Q: The target is a GntR family transcriptional regulator from a Cloacimonadota bacterium, with this sequence: MKFNDNIPIYLQIKEEIENAIITSSLKEEEAIPSIRTLAQQYRLNPQTVSNAISELLNQGVLFKKRGIGMFVEKGAQTRLTKAKRKKFLEIDLQACIEKSKSLGLTKTELIKTIEANYPVGGE

The starting binder is a nanobody, numbered sequentially along its chain: QVQLVESGGGLVQAGDSLRLSCAASGRGIDHADMGWFRQAPGKERERVASITSIGGIIDYADSVKGRFTISRDNAKRTLYLQMNTLKPEDTAVYYCAANFLGVREYWGQGTQVTVSS

Computed backbone of the complex, before any changes:
């Protein structure tokens, strides 16, 4: 197993924290592990983890309680979810659609694939 | 909500092999660190093997190094533990666990492994 070589490691850590917030594995106002703890857990340089945390602090996803630690900001899940959905629909999905067209996949084939992977009873 | 279901346990003789499986589901499960733990009667639950989501870092308890192999198939969302050269002291209930950043942890119900002499 290895890190994704095409994406900076600090962005991968940042995305893991964001995904945990989006899925409610980290809840609002809940403490995140310290920089040292995360660095030890993933065998990373603490500065790499610090870079990820600094971005989340600057973006208002996390906040710091002096002398205690760092916590998930109120409303962070909603804001992150909205931003990730927007990026997915406007960028990632559009790129997939353009590639599908270049491969000769039809609209009907794409819709069938989507339907097969979204069970009606499972929502 | 994360669900973990272990299978593959049973009664075997010392020296035999077993492969445990853990079917994992739930939002964000692909981003979880995962591991196998075991608890023998009268003992504390102990980590057997673990694998991180970022970097795929694998770690084993000293008592199982060289005998057990953890692996993960993200496409099938299944965690495996290949247990070779089993010993009576490996007798325990084995649990699959998923952990998000060390903050949120989920457990399966466990599968019994019994190794007779």
């Amino acid at each position: 197993m290895k890190f994704n070589d095409n994406i900076p490691i600090y962005l991968q850590i940042k995305e893991e924290i964001e995904n945990a917030i989006i899925t409610s594995s980290l809840k609002e106002e809940e403490a995140i592990p310290s920089i040292r703890t995360l660095a030890q857990q993933y065998r990373l340089n603490p500065q790499t983890v610090s870079n990820a945390i600094s971005e989340l602090l600057n973006q208002g996803v996390l906040f710091k309680k002096r002398g205690i630690g760092m916590f998930v900001e109120k409303g962070a899940q909603t804001r992150l979810t909205k931003a990730k959905r927007k990026k997915f629909l406007e960028i990632d999905l559009q790129a997939c659609i353009e590639k599908s067209k270049s491969l000769g996949l039809t609209k009907t084939e794409l819709i069938k694939t989507i339907e097969a992977n979204y069970p009606v009873g499972g929502e | 909500q994360v669900q973990l279901v272990e299978s593959g346990g049973g009664l075997v003789q010392a020296g035999d092999s077993l492969r445990l499986s853990c079917a994992a589901s739930g939002r964000g499960i692909d981003h979880a660190d995962m591991g196998w733990f075991r608890q023998a009667p009268g003992k504390e639950r102990e980590r057997v093997a673990s694998i991180t989501s970022i970097g795929g870092i694998i770690d084993y308890a000293d008592s199982v190094k060289g005998r057990f192999t953890i692996s993960r198939d993200n496409a099938k969302r299944t965690l495996y533990l290949q247990m070779n050269t089993l010993k009576p002291e490996d007798t325990a209930v084995y649990y699959c666990a998923a952990n998000f950043l060390g903050v949120r942890e989920y457990w399966g119900q466990g599968t019994q492994v019994t190794v007779s002499s």

A: All structures and binding effects discussed here are predicted by computation, not measured.

Q: What happens when binder glycine 28, in CDR1, changes to tyrosine?

A: The substitution is predicted to weaken binding. Gly28 only grazes target Thr23, whereas the tyrosine rests against both Asn19 and Thr23. However, binder Arg27 loses its hydrogen bond to the backbone of target Ile22, and binder His31 stops packing against target Asn19. Accommodating the large ring may cost its neighbours more than it contributes. The starting design remains the reference.

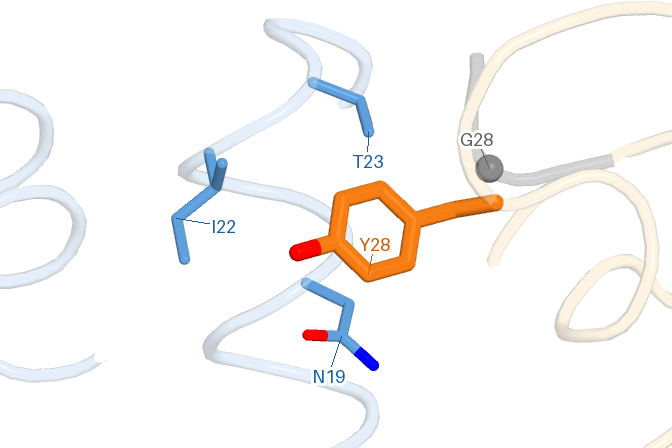
Glycine 28 to tyrosine near target Asn19, Ile22 and Thr23, with the old residue gray, the new one orange and the target's residues blue. Dashes in these pictures mark polar contacts in a single prediction; only those that persist from model to model count as bonds in the text.

Q: What about threonine 52 to asparagine in CDR2, with phenylalanine 100 to glutamine in CDR3?

A: This variant is far less likely to bind, by the model. In the reference, binder Thr52 lies against target Tyr42, and binder Phe100 against target Ser25. The variant has no reliable placement on the target. Polar amides may be poor replacements for those packing surfaces, but the two effects cannot be separated.

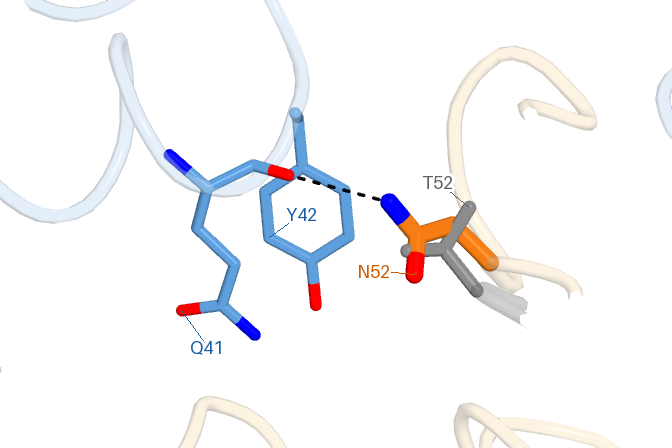
Threonine 52 to asparagine, beside target Gln41 and Tyr42.

Q: And phenylalanine 100 to histidine alone?

A: It is inferior by the score. Histidine keeps the packing against target Ser25 and adds a hydrogen bond to it, so the contacts do not explain the decline. Possibly this site suits a less polar ring, since a polar group must give up bonds to water on entering an interface.

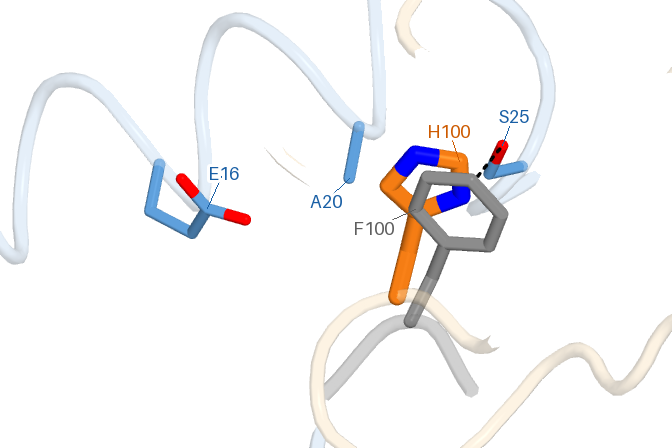
Phenylalanine 100 to histidine, with target Glu16, Ala20 and Ser25.

Q: How does phenylalanine 100 to serine fare?

A: It is expected to reduce affinity. The phenyl ring sits against target Ser25, while the short serine hardly reaches that residue or Ala20. Together with the histidine result, this suggests that the nonpolar surface of binder Phe100 is useful.

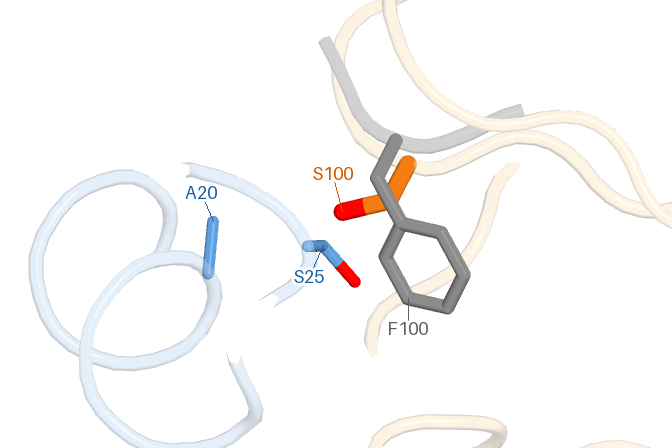
Phenylalanine 100 to serine, near target Ala20 and Ser25.

Q: What comes of glycine 56 to valine in CDR2, with leucine 101 to methionine in CDR3?

A: The pair gives a predicted loss. Binder position 56 merely exchanges a faint contact with target Met1 for one with Lys2. Binder Leu101 nestles against target Ile17, Leu26 and Tyr42, and methionine keeps all but Leu26. Binder Arg104 also stops packing against target Ser25. Branched leucine may fit this hydrophobic patch better than flexible methionine, though the valine could contribute too.

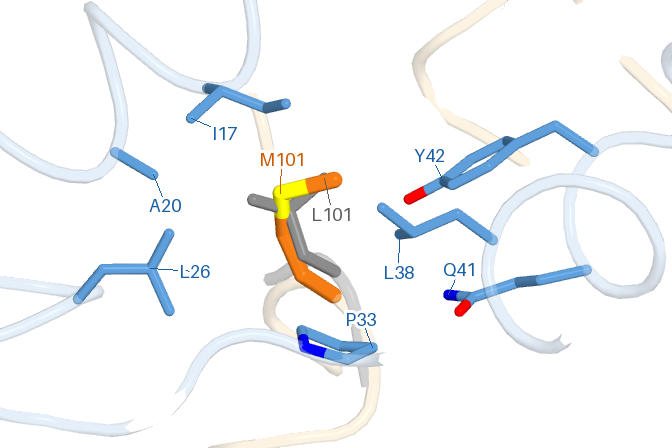
Leucine 101 to methionine, among target Ile17, Leu26, Leu38 and Tyr42.

Q: What about phenylalanine 100 to tryptophan with leucine 101 to glycine?

A: These are predicted to weaken binding greatly. No dependable bound structure emerges, so only the old contacts offer clues. Glycine removes the side chain that meets target Ile17, Leu26 and Tyr42, while tryptophan puts a larger ring at the position facing target Ser25. Either could be responsible.

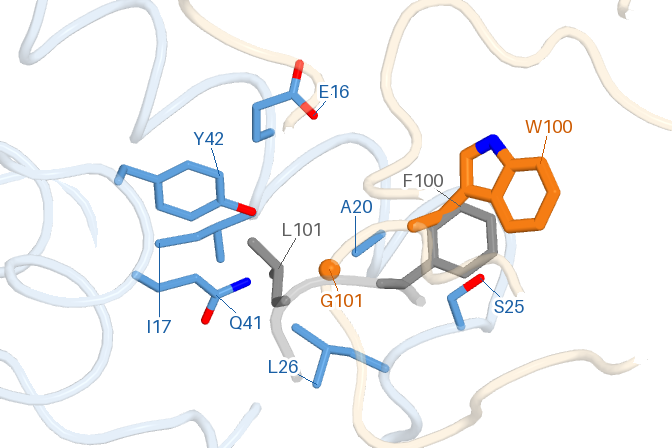
Leucine 101 to glycine and phenylalanine 100 to tryptophan, overlaid on the reference pose near target Ile17, Ser25, Leu26 and Tyr42.

Q: And valine 103 to aspartate, also in CDR3?

A: The variant is far inferior by the score. Binder Val103 contacts target Leu26 and Pro33, both nonpolar, and with aspartate the binder cannot be placed with confidence. A likely reason is the cost of stripping water from a carboxylate against a surface that cannot compensate its charge.

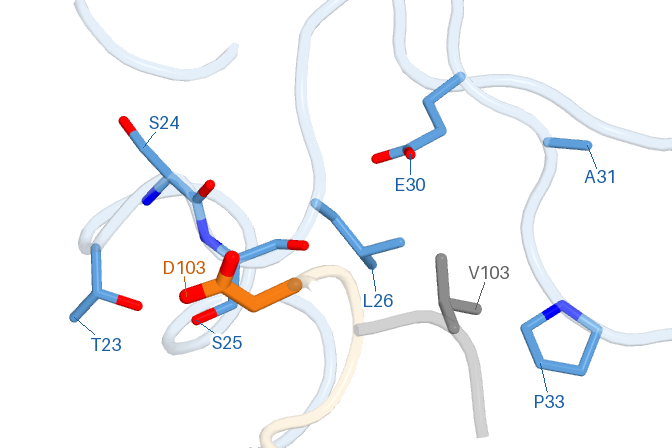
Valine 103 to aspartate, overlaid on the reference pose beside target Leu26, Glu30 and Pro33.

Q: How about aspartate 33 to asparagine in CDR1, with isoleucine 54 to leucine in CDR2?

A: This pair is expected to enhance affinity, and it becomes the reference. Binder Asn33 keeps the aspartate's hydrogen bonds to target Gln41 and Tyr42 without its charge, though packing on Tyr42 lapses. Binder Leu54 retains target Phe3, Ile13, Glu16 and Tyr42 and adds Gln12.

Elsewhere, binder Leu101 gains target Ala20 and Leu38, and its backbone hydrogen-bonds to target Gln41. Binder His31 and Val103 lose packing against target Glu16 and Leu26, respectively. A neutral amide may be easier to bury, but this variant isolates neither substitution.

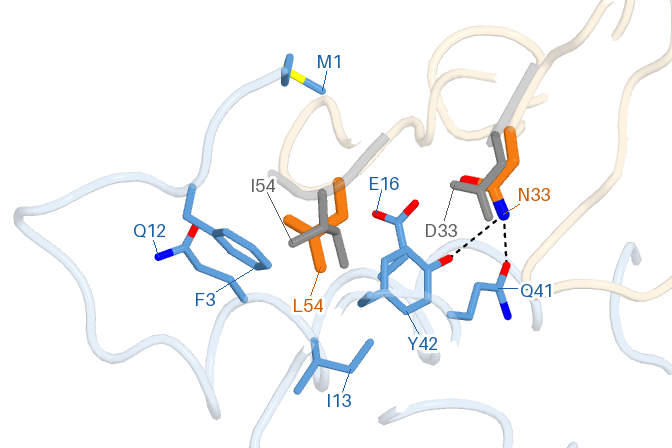
Isoleucine 54 to leucine and aspartate 33 to asparagine, with target Gln12, Ile13, Glu16, Gln41 and Tyr42.

Q: What does glycine 55 to arginine do in CDR2?

A: It is predicted to strengthen binding and is carried forward. Gly55 makes a backbone hydrogen bond with target Met1. Arginine instead leans on target Ile9 and hydrogen-bonds to the backbone of target Tyr42 and Arg43. These lie where a helix ends, and free carbonyl oxygens there plausibly suit its long, positive side chain.

Binder His31 also gains packing on target Glu15 and Glu16, and binder Asn33 on target Tyr42. That apparently outweighs binder Ser53 and Leu54 letting go of target Met1 and Phe3.

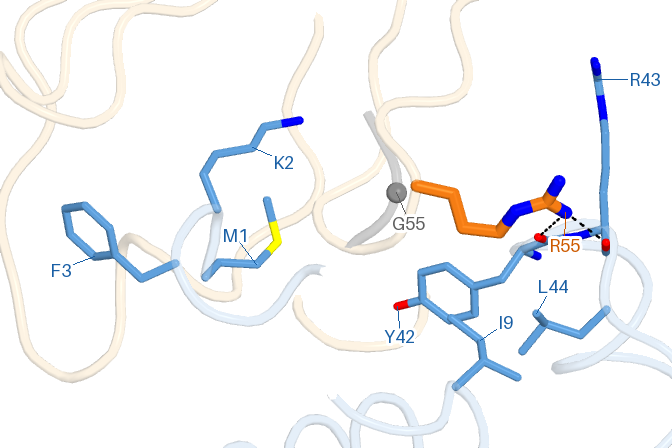
Glycine 55 to arginine, with target Met1, Ile9, Tyr42 and Arg43.

Q: And asparagine 33 to leucine with leucine 101 to phenylalanine?

A: The predicted loss is large. Binder Leu33 cannot make asparagine's hydrogen bonds to target Gln41 and Tyr42, and only brushes Gln41. Binder Phe101 keeps the leucine's contacts and adds target Pro33, but binder Arg55 loses its bond to the target Tyr42 backbone. Extra packing seems not to repay the lost polar bonds, although the bigger ring could itself be unfavorable.

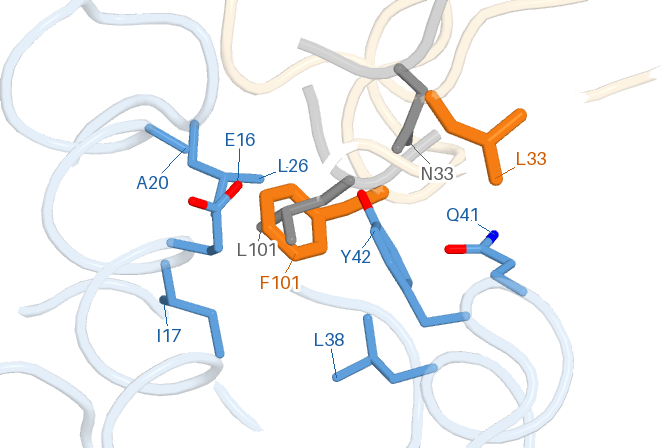
Leucine 101 to phenylalanine and asparagine 33 to leucine, near target Ile17, Leu38, Gln41 and Tyr42.

Q: What about glycine 28 to leucine, with isoleucine 57 to valine in CDR2?

A: This variant is more likely to bind, by the model, and both substitutions join the reference. Where glycine skims the surface, binder Leu28 packs against target Asn19, Ile22 and Thr23. The smaller Val57 keeps isoleucine's contacts with target Tyr42 and Arg43.

Binder His31 gains a hydrogen bond to target Asn19, and binder Phe100 reaches target Ala20 and Thr23, while binder Arg27, His31 and Leu101 shed some packing. Leucine may fit along this helix better than tyrosine does, but the valine's share is unknown.

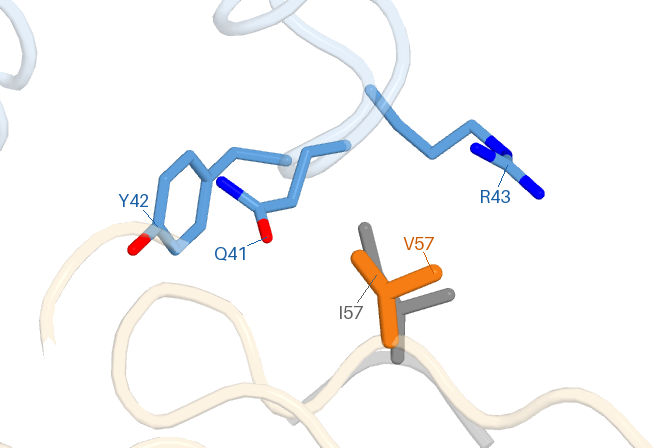
Isoleucine 57 to valine, beside target Gln41, Tyr42 and Arg43.

Q: How do leucine 54 to glutamate and phenylalanine 100 to tyrosine fare together?

A: They are expected to reduce affinity sharply, and no credible complex is predicted. Binder Leu54 covers target Ile9, Gln12, Ile13, Glu16 and Tyr42, so glutamate would bring negative charge to a partly hydrophobic patch that already holds an acid. Tyrosine would add a hydroxyl to the ring facing target Ala20, Thr23 and Ser25. Both are plausible costs.

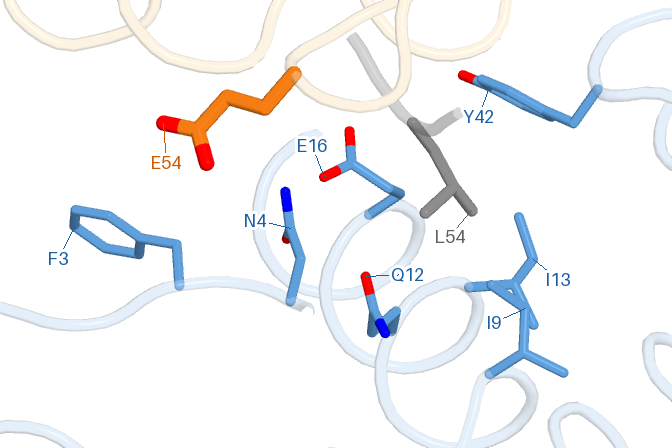
Leucine 54 to glutamate, overlaid on the reference pose among target Ile9, Ile13, Glu16 and Tyr42.

Q: What happens with arginine 104 to tyrosine in CDR3?

A: It is much less likely to bind, by the model. Binder Arg104 packs against target Lys27 despite their like charges, while tyrosine finds no lasting contact. Binder Glu105 picks up target Ser25, but binder Asn33 loses packing on target Tyr42, and binder Leu101 on target Glu16 and Pro33. Removing an apparent repulsion this way may unsettle the loop and the central contacts with it.

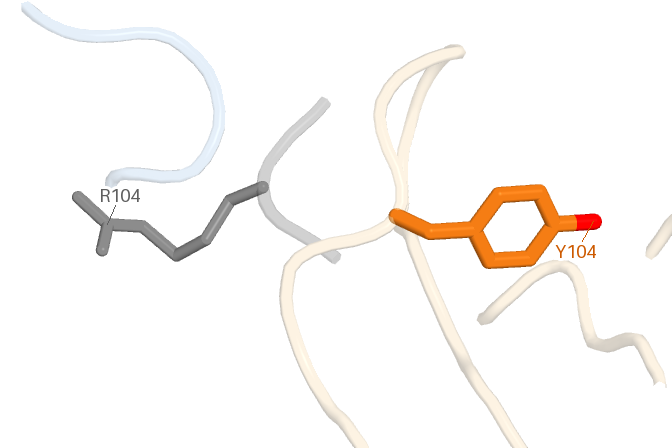
Arginine 104 to tyrosine, with the reference binder overlaid on the new pose and no target residue near enough to draw.

Q: And arginine 27 to phenylalanine in CDR1, with glycine 102 to tyrosine in CDR3?

A: The pair is markedly inferior by the score. Binder Arg27 has only glancing contacts, including target Ile22 and Thr23, and phenylalanine holds none steadily. Binder Tyr102 packs against target Gln41 and Tyr42, where glycine scarcely meets Gln41. Yet binder Leu28 loses its packing on target Asn19, Ile22 and Thr23, suggesting that one or both substitutions displace CDR1.

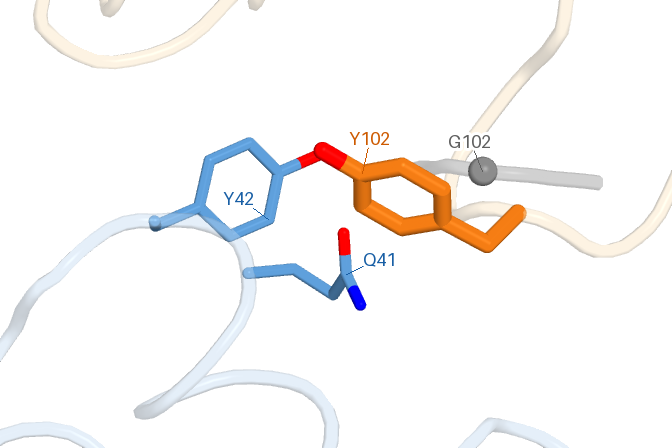
Glycine 102 to tyrosine, beside target Gln41 and Tyr42.

Q: What about changing leucine 54 back to isoleucine?

A: Predicted binding is essentially unchanged, and the reference keeps leucine. Isoleucine retains target Gln12, Ile13, Glu16 and Tyr42 but misses Ile9, and binder Leu101 loses target Tyr42. Either isomer seems adequate. This hints that Asn33 matters more in the earlier pairing with Leu54, although the surrounding sequence now differs.

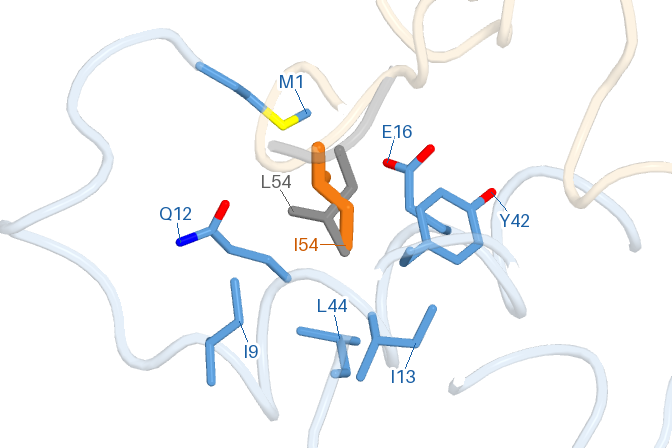
Leucine 54 to isoleucine, with target Ile9, Gln12, Ile13, Glu16 and Tyr42.

Q: How about threonine 52 to valine, with asparagine 99 to aspartate in CDR3?

A: They are predicted to weaken binding. Locally little changes: binder Val52 still rests on target Tyr42, and binder Asp99, like asparagine, just grazes target Gln41. However, binder His31 loses its hydrogen bond to target Glu16, and target Tyr42 loses both its backbone bond from binder Arg55 and its packing with binder Val57. The missing hydroxyl or the added charge may act indirectly by shifting the loops.

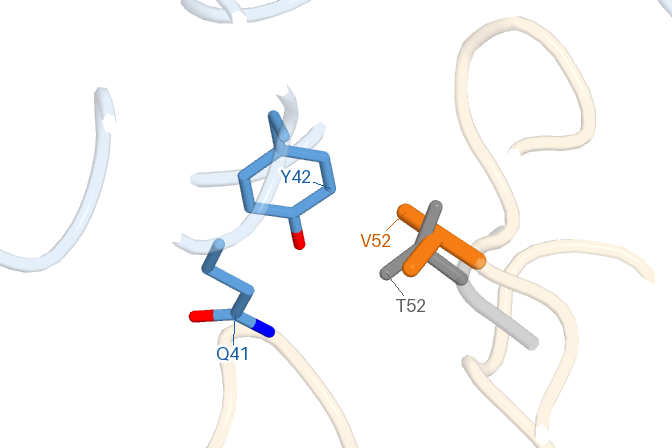
Threonine 52 to valine, near target Gln41 and Tyr42.

Q: Which design is best overall?

A: It combines glycine 28 to leucine, aspartate 33 to asparagine, isoleucine 54 to leucine, glycine 55 to arginine and isoleucine 57 to valine. It is far superior to the start by the score, and its interface is confidently predicted. Its sequence is: QVQLVESGGGLVQAGDSLRLSCAASGRLIDHANMGWFRQAPGKERERVASITSLRGVIDYADSVKGRFTISRDNAKRTLYLQMNTLKPEDTAVYYCAANFLGVREYWGQGTQVTVSS

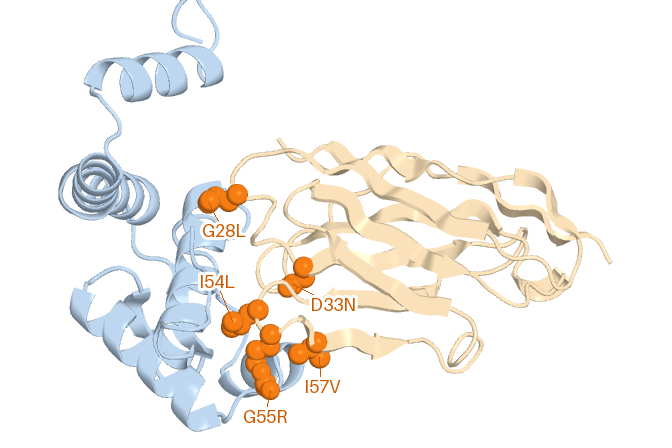
The whole final complex, with the target pale blue, the binder pale orange and side chains that differ from the start as orange spheres.

Q: What does this target want from a binder?

A: The predictions favor hydrophobic packing around target Tyr42 and along the helix bearing Glu16. That means binder leucine or isoleucine at 54, leucine at 101 and phenylalanine at 100, with Val103 against target Leu26. Binder Leu28 and Val57 are favored as a pair.

They also favor well-placed hydrogen bonds: binder His31 and Ser53 to target Glu16, binder Asn33 to target Tyr42, and binder Arg55 to the backbone of target Tyr42 and Arg43. Binder Thr52 and Arg104 appear worth keeping.

They disfavor aspartate at binder position 103, histidine or serine at 100, and tyrosine at 28 or 104. Paired substitutions also caution against charge at 54, replacing Leu101 or removing the hydrogen bonds at 33. A new contact is no guarantee of a predicted gain, especially when neighbouring residues lose theirs.